# Shaping a minibinder against a bacterial acetyltransferase

A surface that mixes aromatic rings with charged and polar groups poses a chemical problem. Covering the rings releases water and favors association, but covering a polar group is costly unless the binder replaces the hydrogen bonds that water supplied. This site on the ribosomal-protein-alanine N-acetyltransferase from Edaphobacter is such a surface, and a 63-residue minibinder meets it with a helix, the preceding loop and a strand.

Target sequence: MTREGIRYRSYGWRDLEGMVELDAACFSAPFRFSRAAMRRFAEARNAWVIVAEEESELAGFCIVHCEKTVGGEIGYVVTIDVAERWRGNGIGEKMLSQGEAWVRSWNGTGMMLHVFAQNVGAVRLYERMSYSRVGVQRSFYGSGLDAVMYWKELGPGKPR

Starting binder sequence: RKYNWEFEEFEFEAFENEDGKFIMRAFLDGELIFEKEAEKVPESFRELVYLAFFFYYDLLEYL

Here is the predicted structure of the unmutated complex.
Amino acid sequence: MTREGIRYRSYGWRDLEGMVELDAACFSAPFRFSRAAMRRFAEARNAWVIVAEEESELAGFCIVHCEKTVGGEIGYVVTIDVAERWRGNGIGEKMLSQGEAWVRSWNGTGMMLHVFAQNVGAVRLYERMSYSRVGVQRSFYGSGLDAVMYWKELGPGKPR
Amino acid sequence: RKYNWEFEEFEFEAFENEDGKFIMRAFLDGELIFEKEAEKVPESFRELVYLAFFFYYDLLEYL
């Protein structure tokens, strides 16, 4: 697997079906986005979506939303998906880094996301990228459904 | 169907009411302090987490 064969580009409508299929491979049924949900997130007016591909095969994608809060605008990472055969090649880091650059371009104050603790690969990615664990949404559905909240400050802003 | 979760000092619940609307509520020390209708009924747990997080920001603006 060569890292140099990976192209990074903007989402186009033709990517939707591949993204839905990749998401189904990355997440078990209760966590998967439906086609309708994926389209809403990817095509939202406040969305930035990047696609990673090699030889026309989808290797990964990332969706970030610009969200308004009382402390300023932030980037919310809706999802980062990397196909299993391409994991360990820095694709997630590259997509997340570009998402952070996008958020910085409109003076966003930071990046926020949730990840389930069992998703060890995603946890490792965010921690390598200097995200800090700032909370947990504890779900009644059981211990495996707790959503861990991560934050990375990108620039000056008022604390919340 | 009814969901419950906790974050910070708050407890939350969410459910679909008789009219098919998704209602989200926040409690502090057992007292209902904030309620809002979500934009849609979530189809997955990741969607629920997304809605729950932004409901928390709505709560912060209310307080």
């Amino acid at each position: 697997m060569t890292r140099e064969g990976i192209r990074y580009r903007s989402y186009g409508w033709r990517d939707l079906e591949g993204m839905v299929e990749l998401d189904a491979a990355c997440f078990s049924a209760p966590f998967r986005f439906s086609r309708a949900a994926m389209r809403r997130f990817a095509e939202a007016r406040n969305a930035w979506v990047i696609v990673a591909e090699e030889e026309s095969e989808l290797a990964g994608f990332c969706i970030v939303h610009c969200e308004k809060t009382v402390g300023g605008e932030i980037g919310y990472v809706v999802t980062i998906d990397v196909a299993e055969r391409w994991r360990g090649n820095g694709i997630g880091e590259k997509m997340l880094s570009q998402g952070e650059a996008w958020v910085r371009s409109w003076n966003g104050t930071g990046m926020m996301l949730h990840v389930f603790a069992q998703n060890v690969g995603a946890v490792r990615l965010y921690e390598r990228m200097s995200y800090s664990r700032v909370g947990v949404q504890r779900s009644f559905y059981g211990s495996g459904l707790d959503a861990v909240m991560y934050w990375k400050e990108l620039g000056p802003g008022k604390p919340r | 169907r009814k969901y419950n979760w906790e974050f910070e000092e708050f407890e939350f619940e969410a459910f679909e009411n008789e009219d098919g609307k998704f209602i989200m509520r926040a409690f502090l020390d057992g007292e209902l302090i904030f309620e809002k209708e979500a934009e849609k009924v979530p189809e997955s747990f990741r969607e629920l987490v997304y809605l729950a997080f932004f409901f928390y920001y709505d709560l912060l603006e209310y307080l």

All structures here are computer models, and all effects on binding are predicted from them rather than measured. Each trial makes one change to the parent sequence, meaning the best design up to that point.

## Trial 1: Y50Q

With Y50Q, predicted affinity is far lower, and the parent sequence stands. In the binder's helix, Y50 lies against target F41 and Y76 while hydrogen bonding to target H65 and E67. Glutamine keeps the aromatic neighbors but loses the hydrogen bonds. Although its amide is polar, the shorter side chain probably cannot reach the spot where the rigid tyrosine ring holds its hydroxyl.

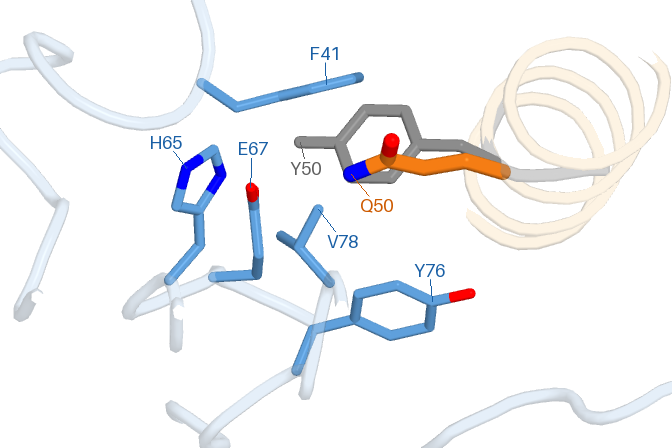
Y50Q near target F41, H65, E67 and Y76, with the old side chain in gray, the new one in orange and target residues in blue. Dashes in these pictures mark polar contacts in a single prediction; the text goes by what most predictions agree on, which may be fewer bonds.

## Trial 2: S44L

The S44L variant is predicted to bind far more weakly and is set aside. S44, in the loop before the binder's helix, only grazes target P30, F31, R32 and F33. With leucine, the binder cannot be placed reliably on the target, so there are no new contacts to interpret. One plausible explanation is that this position has too little room for a larger residue.

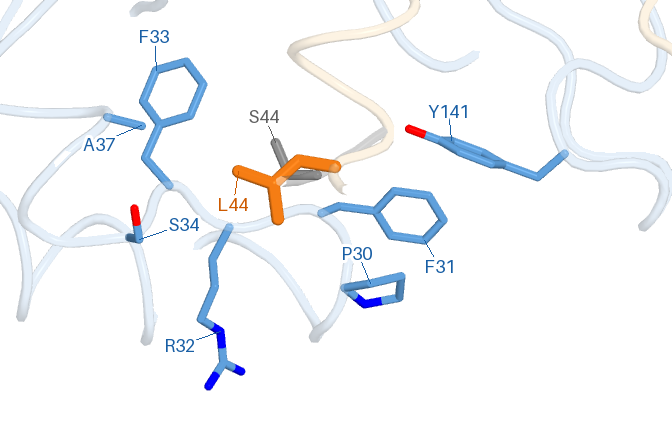
S44L beside the target stretch from P30 to S34.

## Trial 3: F45Y

F45Y leaves computed binding about the same, so phenylalanine stays. Either residue at this helix position makes a backbone hydrogen bond with target P30 and touches target F31. Tyrosine exchanges contacts with target F116, S139 and L145 for packing against P30 and Y141, plus a hydrogen bond to the Y141 backbone. Binder V49 also loses contact with target F116 and A147. The gains and losses appear to cancel.

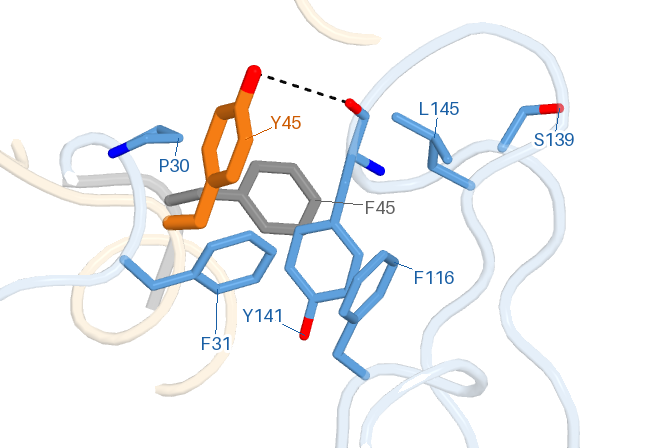
F45Y among target P30, F31, F116, S139, Y141 and L145.

## Trial 4: V49E

V49E outperforms the parent sequence in silico and is carried forward. Valine in the binder's helix contacts target H114, F116 and A147. Glutamate keeps H114, lies against target F140 and Y141, and hydrogen bonds to Y141. Its methylene groups can cover ring surfaces while its carboxylate accepts a hydrogen bond, which may explain the gain.

Neighboring contacts shift too. Binder Y50 now rests against target H65, binder F53 trades target H114 for E67, and binder F54 loses target Y76.

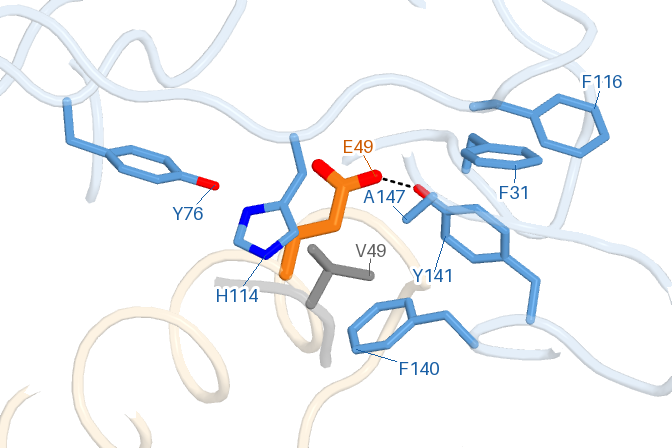
V49E with target H114, F116, F140, Y141 and A147.

## Trial 5: R1I

Predicted affinity is essentially unchanged by R1I, and the change is not adopted. Neither arginine nor isoleucine makes a lasting contact with the target from the binder's N-terminus. That is probably why exchanging a charged side chain for a hydrophobic one matters so little.

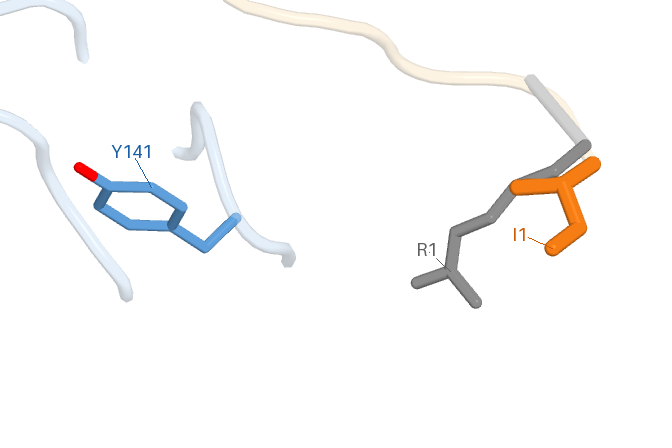
R1I shown with target Y141.

## Trial 6: R46M

When R46M is introduced, computed binding goes down sharply, so arginine is retained. From the binder's helix, R46 forms a salt bridge with target D23, hydrogen bonds to target T79 and the F31 backbone, and lies among target F27, F31 and F33. The methionine variant yields no dependable model of the complex. Methionine offers a long nonpolar chain but nothing like the guanidinium group, which suggests that packing alone is insufficient here.

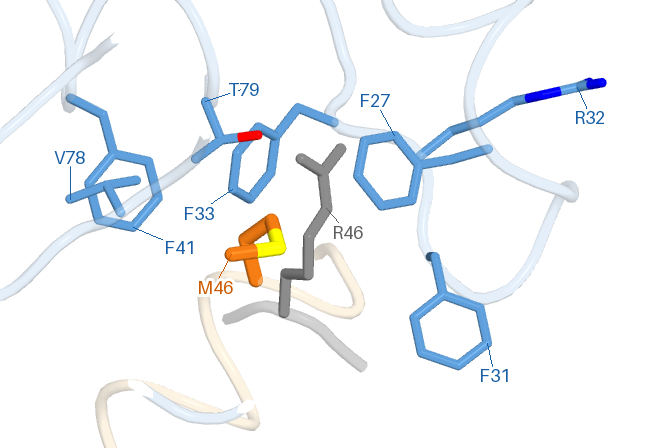
R46M, overlaid on the parent's pose, with target F27, F31, F33 and T79.

## Trial 7: E49A

E49A is inferior by the score, and the parent sequence keeps its glutamate. Alanine still touches target H114 and F140 from the helix, but both the packing and the hydrogen bond with target Y141 disappear. Valine also lacked these interactions, so reaching Y141 looks like an important part of what glutamate contributes.

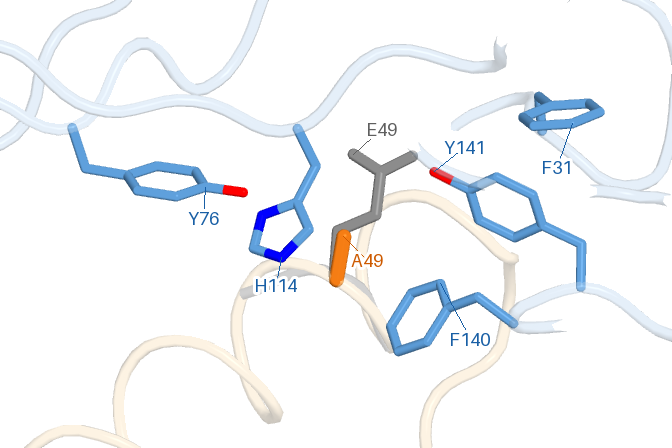
E49A beside target H114, F140 and Y141.

## Trial 8: S44Y

S44Y underperforms in silico by a wide margin and is dropped. Where serine in the binder's loop only brushes the target, tyrosine contacts target F33, S34 and A37 and hydrogen bonds to S34. However, binder E43 loses its own hydrogen bond to S34, and binder E47 loses contact with F33. Taken with the leucine result, this suggests that bulk here disturbs how the neighboring residues sit, even when the new side chain finds partners.

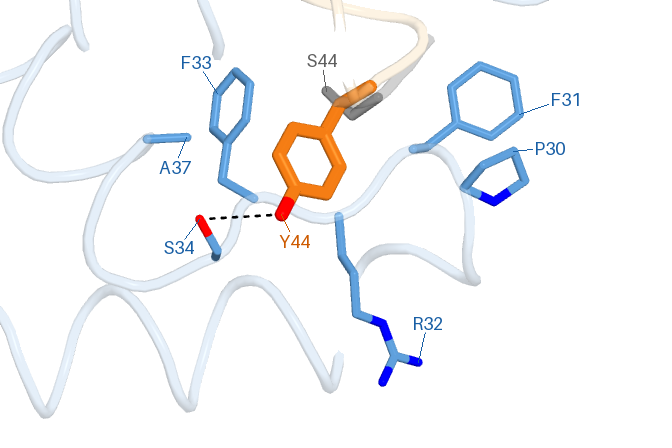
S44Y with target F31, F33, S34 and A37.

## Trial 9: R46D

The R46D variant has far lower predicted affinity and is rejected. Of arginine's target partners, aspartate keeps only F33. It is much shorter, and it brings a negative charge toward target D23, where repulsion is likely. Elsewhere, binder E47 loses target F33 and binder F53 loses target E67. A new salt bridge between binder E43 and target R40 evidently does not compensate.

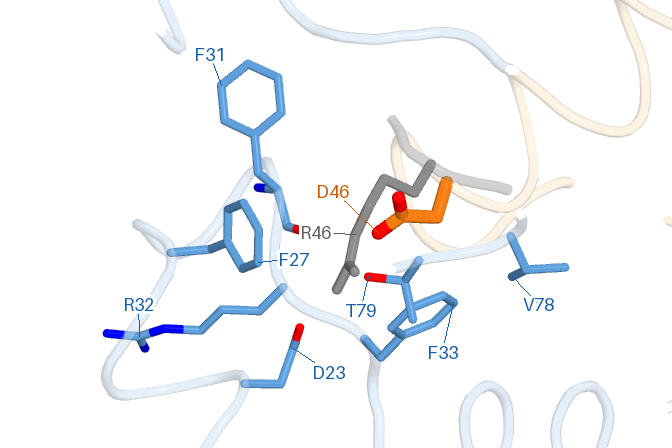
R46D among target D23, F27, F31, F33 and T79.

## Trial 10: F45Y

Made in the parent sequence that carries E49, F45Y is about level by the score and is not kept. In this background, binder F45 already contacts target P30, F31 and Y141. Tyrosine preserves these contacts and the backbone bond to P30, adding a hydrogen bond to the Y141 backbone. That bond may only repay the cost of taking the hydroxyl out of water.

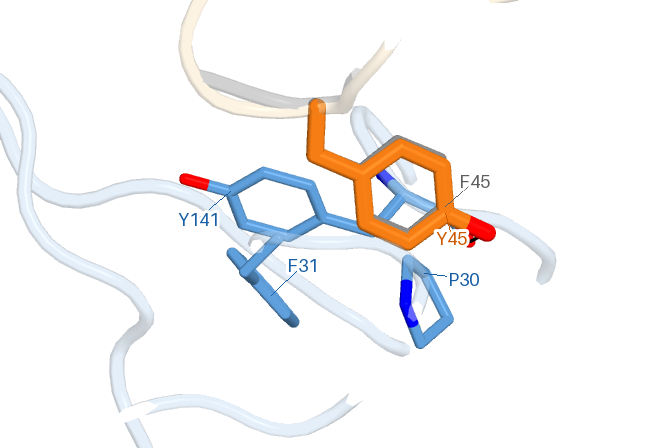
F45Y next to target P30, F31 and Y141.

## Trial 11: A52G

Computed binding holds roughly steady with A52G, and alanine remains. Its methyl group projects from the binder's helix onto target F140, whereas glycine makes no persistent contact. This small patch of packing seems to contribute little, perhaps because other binder residues also cover F140.

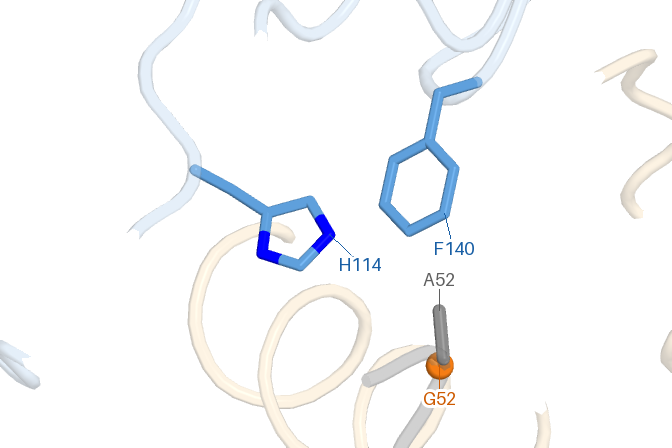
A52G near target H114 and F140.

## Trial 12: E49G

With E49G, the binder is predicted to bind more weakly, so the parent sequence is unchanged. Glycine gives up the side-chain contacts with target H114, F140 and Y141. Its backbone hydrogen bonds to H114, and binder Y57 gains contact with target M112, but these do not make up the difference. The missing link to Y141 is again a likely cause, and glycine's flexibility may also loosen the helix.

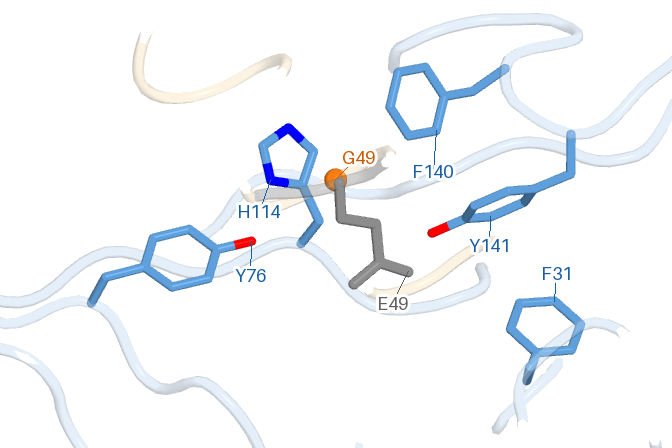
E49G with target H114, F140 and Y141.

## Trial 13: E47D

E47D performs about as well as the parent sequence in silico and is not carried forward. Glutamate in the binder's helix forms a salt bridge with target R40 and touches target F33 and F41. Aspartate, shorter by a methylene group, keeps the salt bridge without the aromatic contacts. The charge pairing may therefore matter more than the length, although no uncharged residue is tested here.

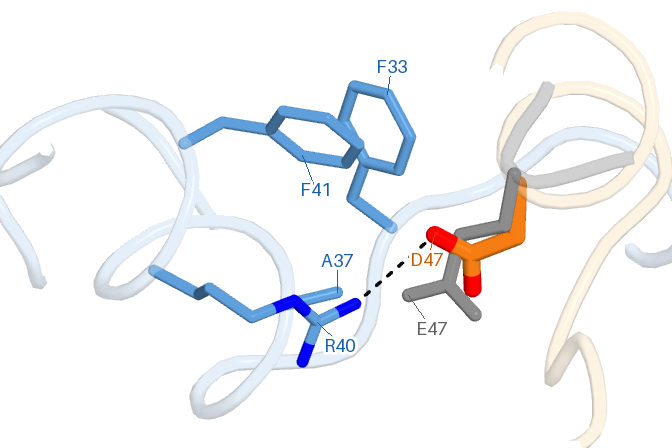
E47D beside target F33, A37, R40 and F41.

## Trial 14: W5S

Predicted affinity is lower for W5S, and tryptophan stays. On the binder's first strand, W5 spans target Q137 and F140, while serine reaches only F140. Farther away, binder Y50 loses its packing against target H65. The broad indole ring probably covers this surface in a way that a small polar side chain cannot.

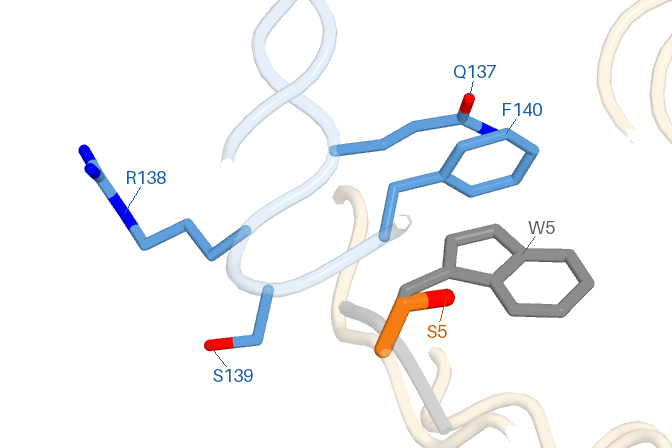
W5S alongside target Q137, R138, S139 and F140.

## Trial 15: L48V

Computed binding goes down with L48V, so leucine is retained. Both residues touch target F140 from the helix. Binder F7 loses target Q137 while binder L60 gains target V70, and these contacts do not clearly explain the result. Valine branches at its beta carbon and generally suits helices less well than leucine, which may contribute.

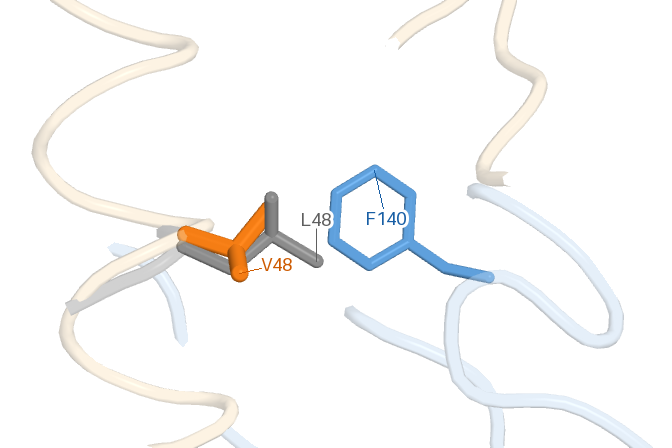
L48V next to target F140.

## Trial 16: K40W

The K40W variant is predicted to bind more tightly and becomes the parent sequence. Lysine in the binder's loop lies against target R40, placing like charges close together. Tryptophan keeps that contact without the charge and also reaches target F41. Elsewhere, binder Y50 gains target V78 and binder F53 loses target E67.

An indole ring can interact favorably with both arginine and phenylalanine. The gain could come from this packing, from relief of repulsion or from both, and this trial does not separate them.

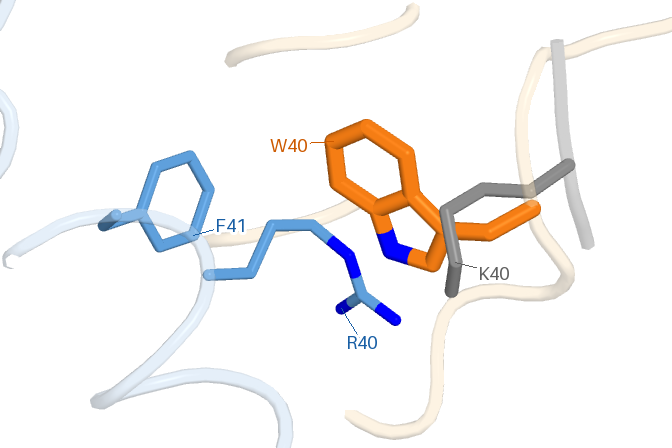
Binder K40W with target R40 and F41.

## Trial 17: A52S

A52S is superior by the score and is kept. Like alanine, serine touches target F140 from the helix, but it also hydrogen bonds to target Q137. Since removing the methyl group made little difference in an earlier parent sequence, the new hydrogen bond is a likelier source of the gain than packing.

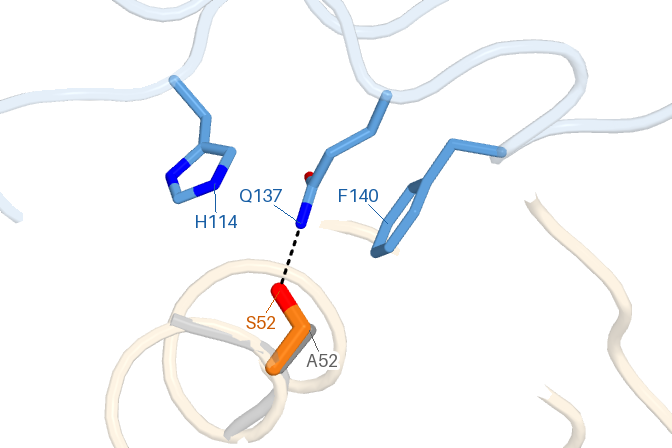
A52S near target H114, Q137 and F140.

## The resulting design

The best design overall carries V49E, K40W and A52S. Its predicted affinity is far higher than that of the starting sequence, and its interface is modelled with confidence.

Final binder sequence: RKYNWEFEEFEFEAFENEDGKFIMRAFLDGELIFEKEAEWVPESFRELEYLSFFFYYDLLEYL

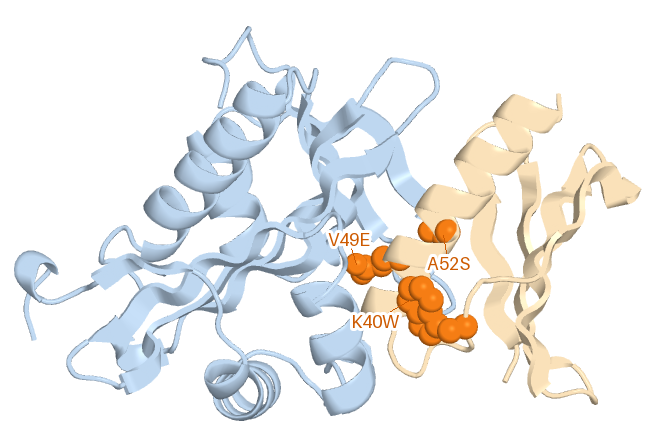
The final complex, with the target in pale blue, the binder in pale orange and side chains that differ from the start as orange spheres.

## What this target asks of a binder

The predictions favor a helix whose central side chains combine packing with polar bonds. Arginine at binder position 46 lies among the target's phenylalanines and pairs with target D23, while tyrosine at 50 reaches target H65 and E67. Every replacement tried at these positions is strongly disfavored. Glutamate at 49 and serine at 52 follow the same pattern, bonding to target Y141 and Q137 respectively.

Around this center, the predictions favor tryptophan at binder position 5 over target Q137 and F140, leucine at 48, and tryptophan at 40 against target R40 and F41. Binder position 45 accepts phenylalanine or tyrosine, 47 accepts either acidic residue, and 1 tolerates isoleucine. The backbone pairing of binder E6 with target R138 and the packing of binder F7, F53, F54 and Y57 also belong to the modelled interface, but no trial changes these residues.

The models argue against bulk at binder position 44, loss of the positive charge at 46, a return to lysine at 40, and the shorter side chains tried at 5, 48, 49 and 50. They favor side chains that reach a chemically matching partner while leaving their neighbors room to do the same.